# Mutating a minibinder against a Zetaproteobacteria surface antigen domain-containing protein

Target sequence: MKKRMFYALIGLFMIPVSGCQTAREPLSSDTILRSTLSGAEIDRYMDYTDEFHAQLALEYNQDKLPRHWENPVSHAIFTIIPTSSYQNASDQRCREFKADIFAGGNREVGSAIACRQPNGVWRIRH

Starting minibinder: MSKIEKLKKEIAEVLEEAKKSDPKEAKKNLKEYIKALKIVLKIAETASAEDKKEILMALRSGLAVYEDYAEENDVDMDFSEIKKIIKKLEEMQ

A model of the two together, with the target as the first chain:
Amino acid sequence: MKKRMFYALIGLFMIPVSGCQTAREPLSSDTILRSTLSGAEIDRYMDYTDEFHAQLALEYNQDKLPRHWENPVSHAIFTIIPTSSYQNASDQRCREFKADIFAGGNREVGSAIACRQPNGVWRIRH
Amino acid sequence: MSKIEKLKKEIAEVLEEAKKSDPKEAKKNLKEYIKALKIVLKIAETASAEDKKEILMALRSGLAVYEDYAEENDVDMDFSEIKKIIKKLEEMQ
Repeated sequence: MKKRMFYALIGLFMIPVSGCQTAREPLSSDTILRSTLSGAEIDRYMDYTDEFHAQLALEYNQDKLPRHWENPVSHAIFTIIPTSSYQNASDQRCREFKADIFAGGNREVGSAIACRQPNGVWRIRH
Repeated sequence: MSKIEKLKKEIAEVLEEAKKSDPKEAKKNLKEYIKALKIVLKIAETASAEDKKEILMALRSGLAVYEDYAEENDVDMDFSEIKKIIKKLEEMQ
């Protein structure tokens, strides 16, 4: 326990070893990326580090400026571009955006609207 | 891979495992996660402005995952410590 806490910065593992043997779960359906890039064949190339990048883009990028990244495990290549910004009737900040993924020799593109929740997380507007 | 990228990867792995956990295991894992996040907060104090933003968004996303988990599974979980850590990160911005 204490040694695990001491090495948390390099190897933050709170998970029992038995949890590592299964196939990676898809991102939650309410994440920016899963909601926008919904093809079943690309799900295994995405993880929460990609969602963190998408959240950063919606929070901090100016309209029309892209965020590009590569997932270091799957090597999937992502782009997300906020395209316009407005406030909705509830005074939430909302943004239209485009997203794409290139993974496993395939490309998927999508677009959607996300709104900033009170907790500072962006979620897709349905 | 930079230290911040490794940190984000580890947070992502914890979140992915949390979604698989039964409620008893999830409460235990949350306590260990909070201990780790207190260390993350210390790292953030001297991190670059960009790294602070990345840590903040990872922690916000992580809290949302745990809150969704607790609601979906009808589990009583205490998120007050995570919210305090996030607030401290917001004040560093």

All structures and outcomes here are computational predictions, and none comes from an assay.

## Step 1: K53V + R60Q

K53V + R60Q is predicted to be damaging. The binder adopts a different pose, and position 53 in helix 3 moves from target Y60 to Y48 and E51. Position 60 gives up a salt bridge with target E59 and lies against L56 and Y60 instead. The two effects cannot be separated, and the starting design remains the running best.

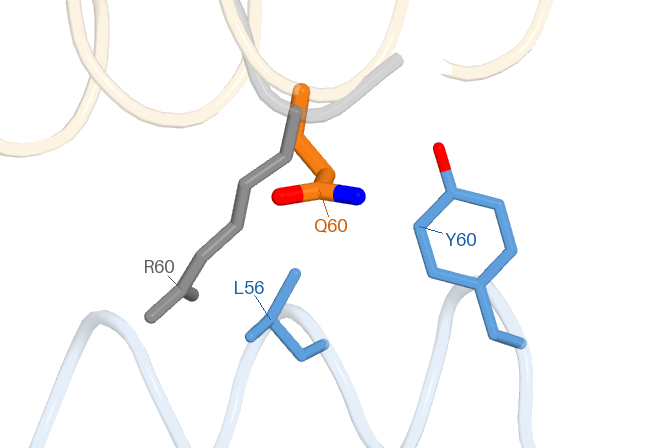
R60Q near target L56 and Y60, with the old binder laid onto the new pose (old side chain gray, new orange, target blue). Each close-up shows one of several predicted models, with close polar atoms joined by dashes; only those that persist from model to model count as bonds in the text.

## Step 2: D68E

Lengthening this helix 3 side chain with D68E is predicted to be damaging. Glutamate gains a hydrogen bond to target S28 but loses aspartate's salt bridge with R123, while staying near the like-charged D30. The salt bridge seems the more valuable contact.

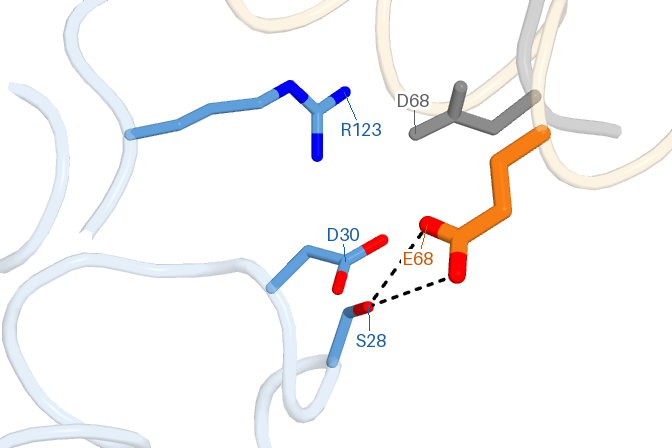
D68E with target S28, D30 and R123.

## Step 3: D68N

D68N is predicted to be severely damaging, leaving no reliable pose. Asparagine is about the size of aspartate but lacks the charge to pair with target R123. Together with step 2, this suggests that both charge and length matter, so D68 stays.

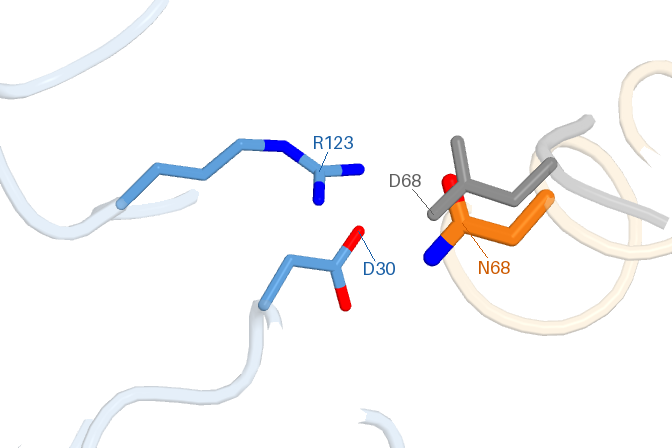
D68N laid onto the earlier pose, beside target D30 and R123.

## Step 4: K8F

K8F, in helix 1, is predicted to be strongly advantageous. Lysine touches only target F52, whereas phenylalanine rests against T49, F52, H53 and L56. A nonpolar ring probably covers this partly aromatic patch better than a flexible, charged chain, though some hydrogen bonds elsewhere also change. This variant becomes the running best.

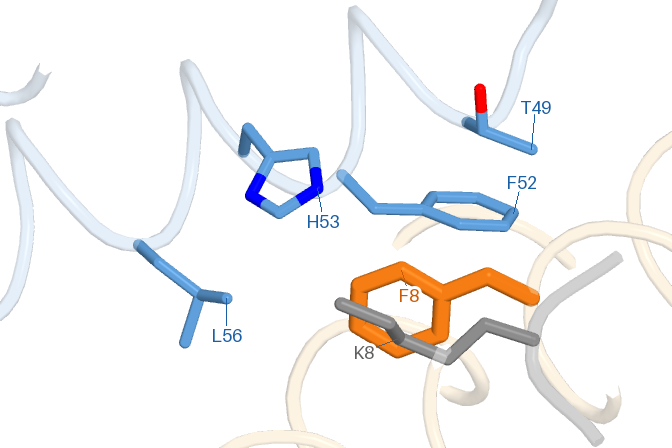
K8F with target T49, F52, H53 and L56.

## Step 5: M57Q

With M57Q the predicted effect is severely damaging, and the binder cannot be placed with confidence. In helix 3, methionine lies against target Q55, L56 and E59. Glutamine has similar reach, but its polar amide is probably costly to bury there.

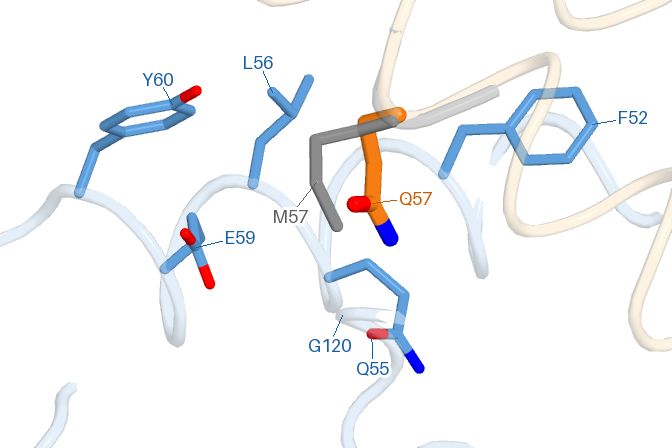
M57Q laid onto the earlier pose, near target Q55, L56 and E59.

## Step 6: E10G

E10G is predicted to be tolerated. This helix 1 glutamate touches target A8 and L9 and hydrogen-bonds to the L9 backbone. Glycine makes no lasting contact and the pose shifts, so those interactions appear dispensable. With no gain, the mutation is not carried forward.

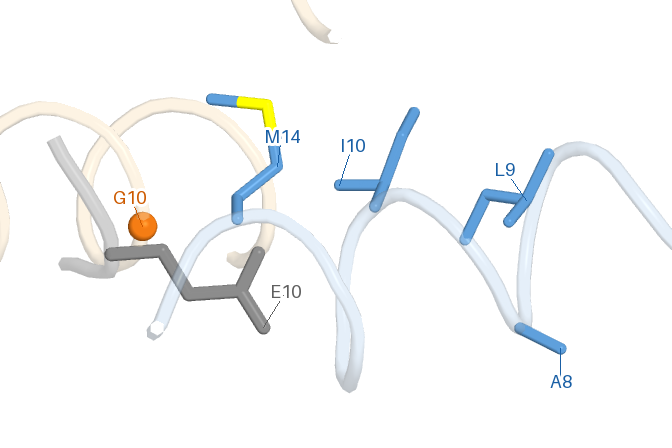
E10G with target A8, L9, I10 and M14.

## Step 7: E16K + D68E

The pair E16K + D68E is predicted to be damaging. In helix 1, position 16 escapes the like charge of target D47 but trades R24 and Y48 for E25 as the pose shifts. E68 again misses target R123. Since D68E alone is harmful in step 2, the lysine's contribution is unclear.

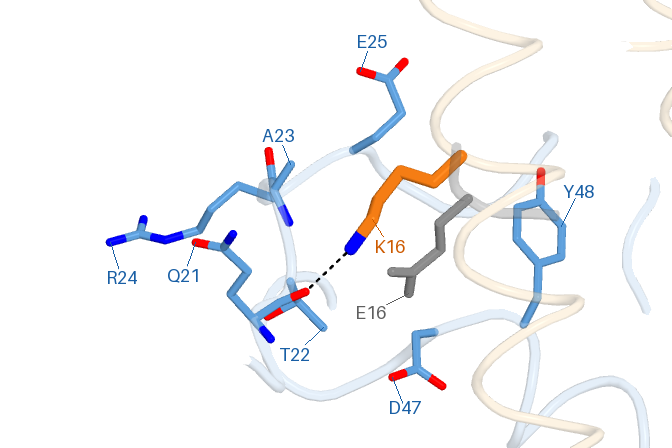
E16K with target R24, E25, D47 and Y48.

## Step 8: F8Y

Adding a hydroxyl through F8Y is predicted to be severely damaging. Tyrosine retains target T49, F52 and H53 but loses L56, and binder contacts with target L9 and I10 also disappear. The site seems to have little room for a polar tip on the ring.

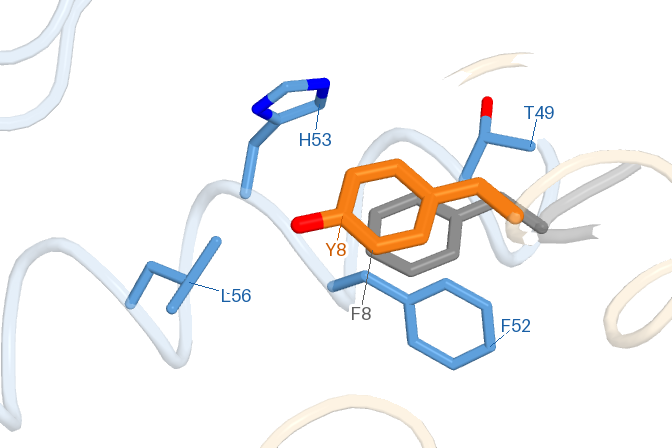
F8Y with target T49, F52, H53 and L56.

## Step 9: V40I

V40I, in helix 2, is predicted to be tolerated. Valine only grazes target L9 and I10, and isoleucine holds no consistent contact in the shifted pose. The position appears peripheral, and the running best keeps valine.

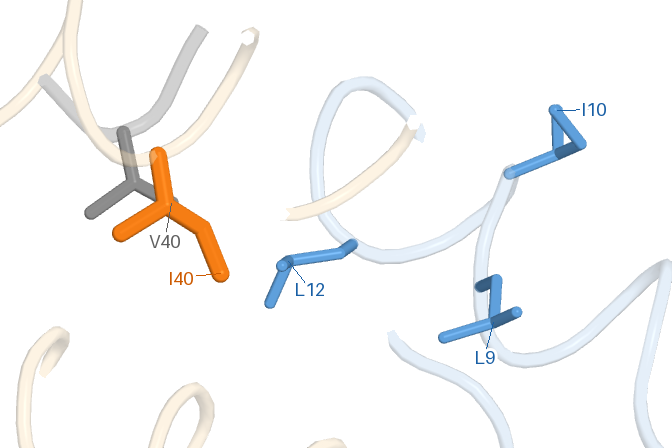
V40I with target L9, I10 and L12.

## Step 10: F8S + A64N

F8S + A64N is predicted to be severely damaging and yields no dependable pose. Serine removes the ring that covers the patch around target F52, while asparagine puts a larger, polar group where helix 3 meets target V121. Either could be responsible.

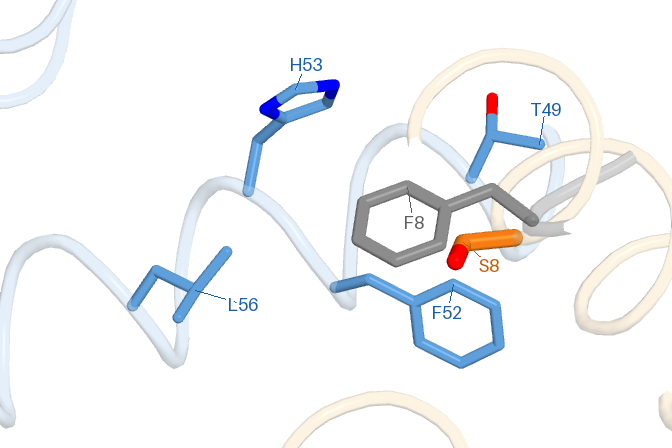
F8S laid onto the earlier pose, near target T49, F52, H53 and L56.

## Step 11: E13L

The prediction for E13L is neutral: it is tolerated but not kept. This helix 1 glutamate merely brushes target F6, and leucine finds no regular partner. Extra hydrophobicity probably offers little without a surface to cover.

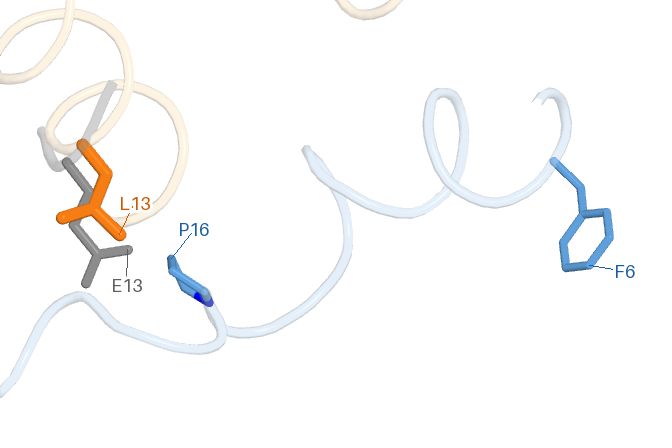
E13L with target F6 and P16.

## Step 12: E16D + E17Q

E16D + E17Q is also predicted to be tolerated. The pose shifts, and the shorter D16 only skims target E25 and Y48, where glutamate leans on R24 and Y48. Its helix 1 neighbor, position 17, loses a faint contact with target K3. Neither original side chain seems essential, and the running best is unchanged.

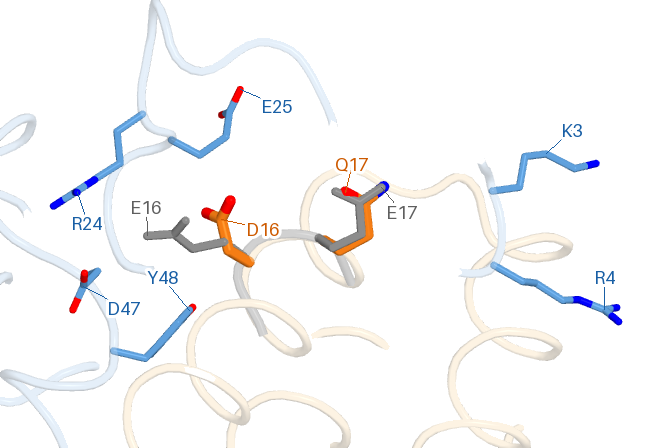
E16D + E17Q with target K3, R24, E25 and Y48.

## Step 13: V14M + A18L

V14M + A18L is predicted to be advantageous. Neither helix 1 position touches the target consistently before or after, so direct contacts do not explain the gain. The pose shifts, and the larger nonpolar side chains may alter the binder's own packing, but that is conjecture. Both mutations join F8 in the running best.

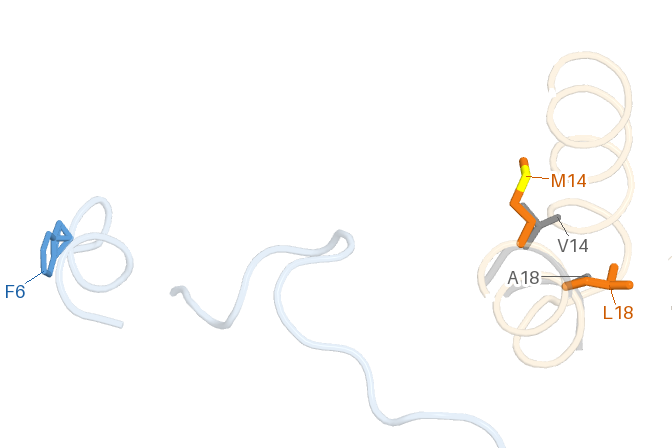
V14M + A18L with target F6.

## Step 14: F8H

F8H is predicted to be damaging. Of phenylalanine's four target partners, histidine keeps only F52. The pose shifts, and binder E5 loses its hydrogen bond to target H53, although binder R60 regains its salt bridge with E59. As with tyrosine, a more polar ring appears to suit the patch less well.

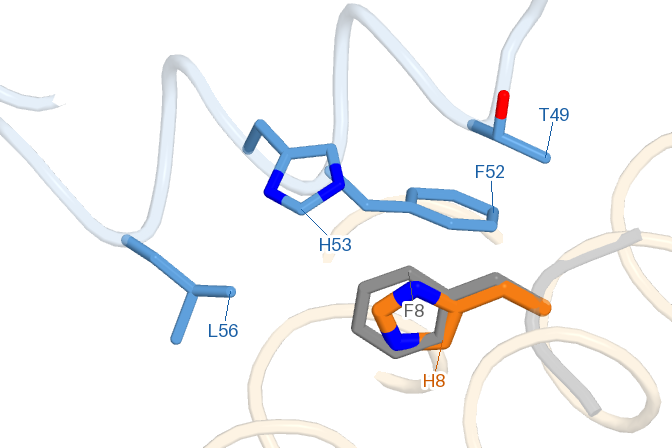
F8H with target T49, F52, H53 and L56.

## Step 15: K9R + L15F

In helix 1, K9R + L15F is predicted to be damaging. Lysine makes only glancing contact with target T49 and V73, while arginine adds a salt bridge to D47 and a hydrogen bond to T49 but approaches the like-charged R24. F15 keeps leucine's target partners, Y48 and F52, in a shifted pose. Repulsion or crowding may outweigh the new bonds, but neither mutation is tested alone.

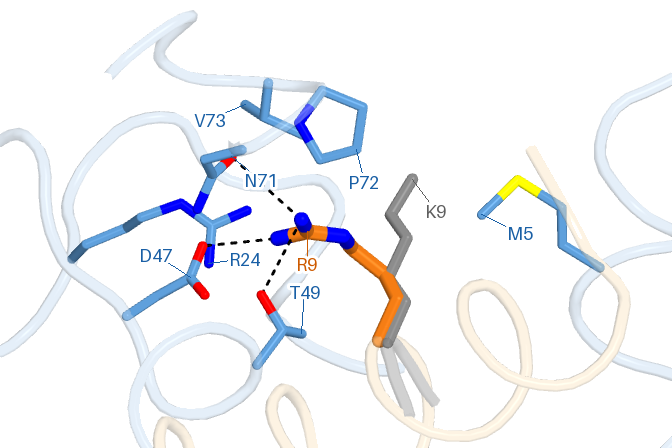
K9R near target R24, D47, T49 and V73, with the old binder laid onto the new pose.

## Step 16: K53P

K53P is predicted to be tolerated, despite proline's tendency to disturb helices. The pose shifts, yet proline touches target Y60 as lysine does, suggesting that this contact needs no positive charge. The running best retains lysine.

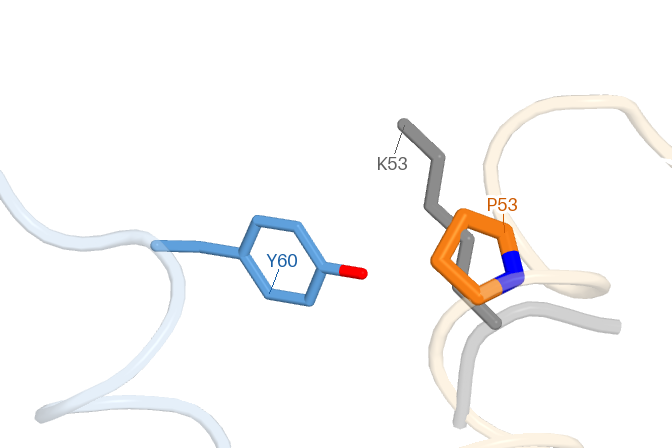
K53P with target Y60.

## Step 17: K19H + R60Q

Combining K19H + R60Q is predicted to be severely damaging, and no credible pose emerges. In helix 1, K19 lies along target E25 and Y48 and hydrogen-bonds to S28, which a shorter histidine may not reach. R60 rests on target G120, near the like-charged R116. R60Q features in two damaging pairs, but its own effect is never isolated.

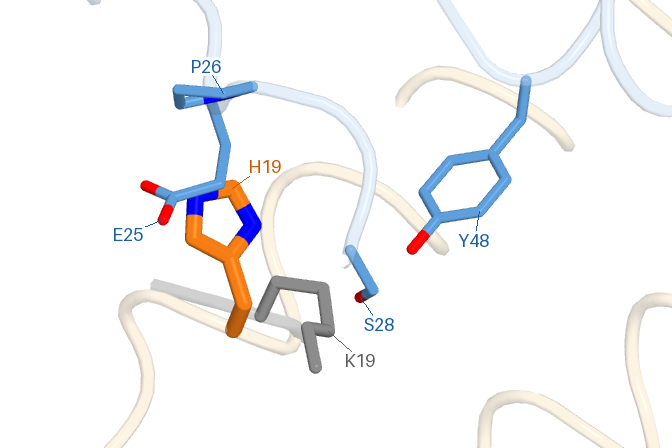
K19H laid onto the earlier pose, near target E25, S28 and Y48.

## Step 18: L15Y

L15Y is predicted to be severely damaging. Tyrosine still meets target Y48 and F52, but the pose shifts and binder A58 loses contact with F52. A bulky ring may push the surfaces out of register, which would also fit L15F in step 15. Leucine stays.

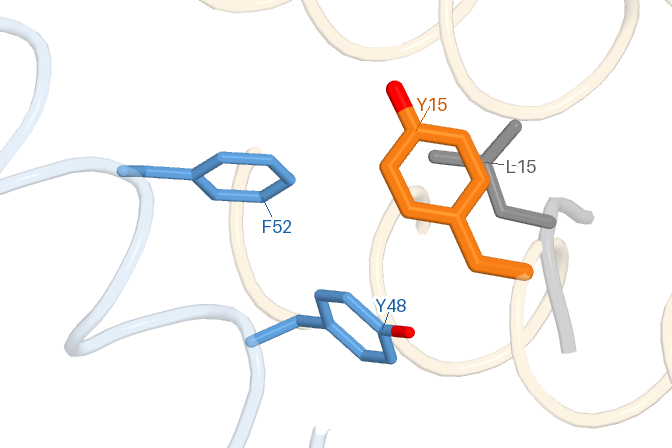
L15Y near target Y48 and F52, with the old binder laid onto the new pose.

## The resulting design

The best design overall carries K8F + V14M + A18L. It is predicted to be a large improvement on the start, with a confidently modelled interface.

Final sequence: MSKIEKLFKEIAEMLEELKKSDPKEAKKNLKEYIKALKIVLKIAETASAEDKKEILMALRSGLAVYEDYAEENDVDMDFSEIKKIIKKLEEMQ

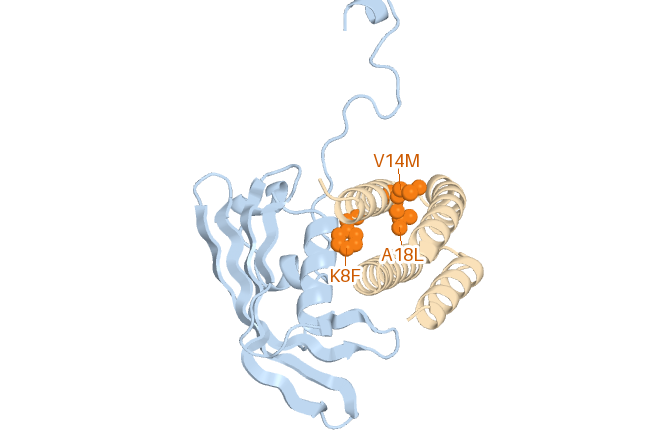
The final complex, with the target pale blue, the binder pale orange and side chains that differ from the start as orange spheres.

## What this target wants from a binder

The predictions favor nonpolar coverage of the target's helical surface around Y48, F52 and L56, supplied by binder helices 1 and 3. Position 8 does best with phenylalanine, which spans target T49, F52, H53 and L56. Position 15 favors leucine against target Y48 and F52, and position 57 favors methionine against Q55, L56 and E59. At the edge, position 68 prefers a short acid, aspartate, paired with target R123.

M14 and L18 help as a pair for reasons the contacts leave open. Binder K19, R60 and A64 are prudent to keep, though the evidence comes only from double mutations. Positions 10, 13, 16, 17, 40 and 53 each accept at least one substitution without benefit.

The predictions argue against polar rings at position 8, bulky aromatics at 15, a polar amide at 57, and lengthening or neutralizing the acid at 68.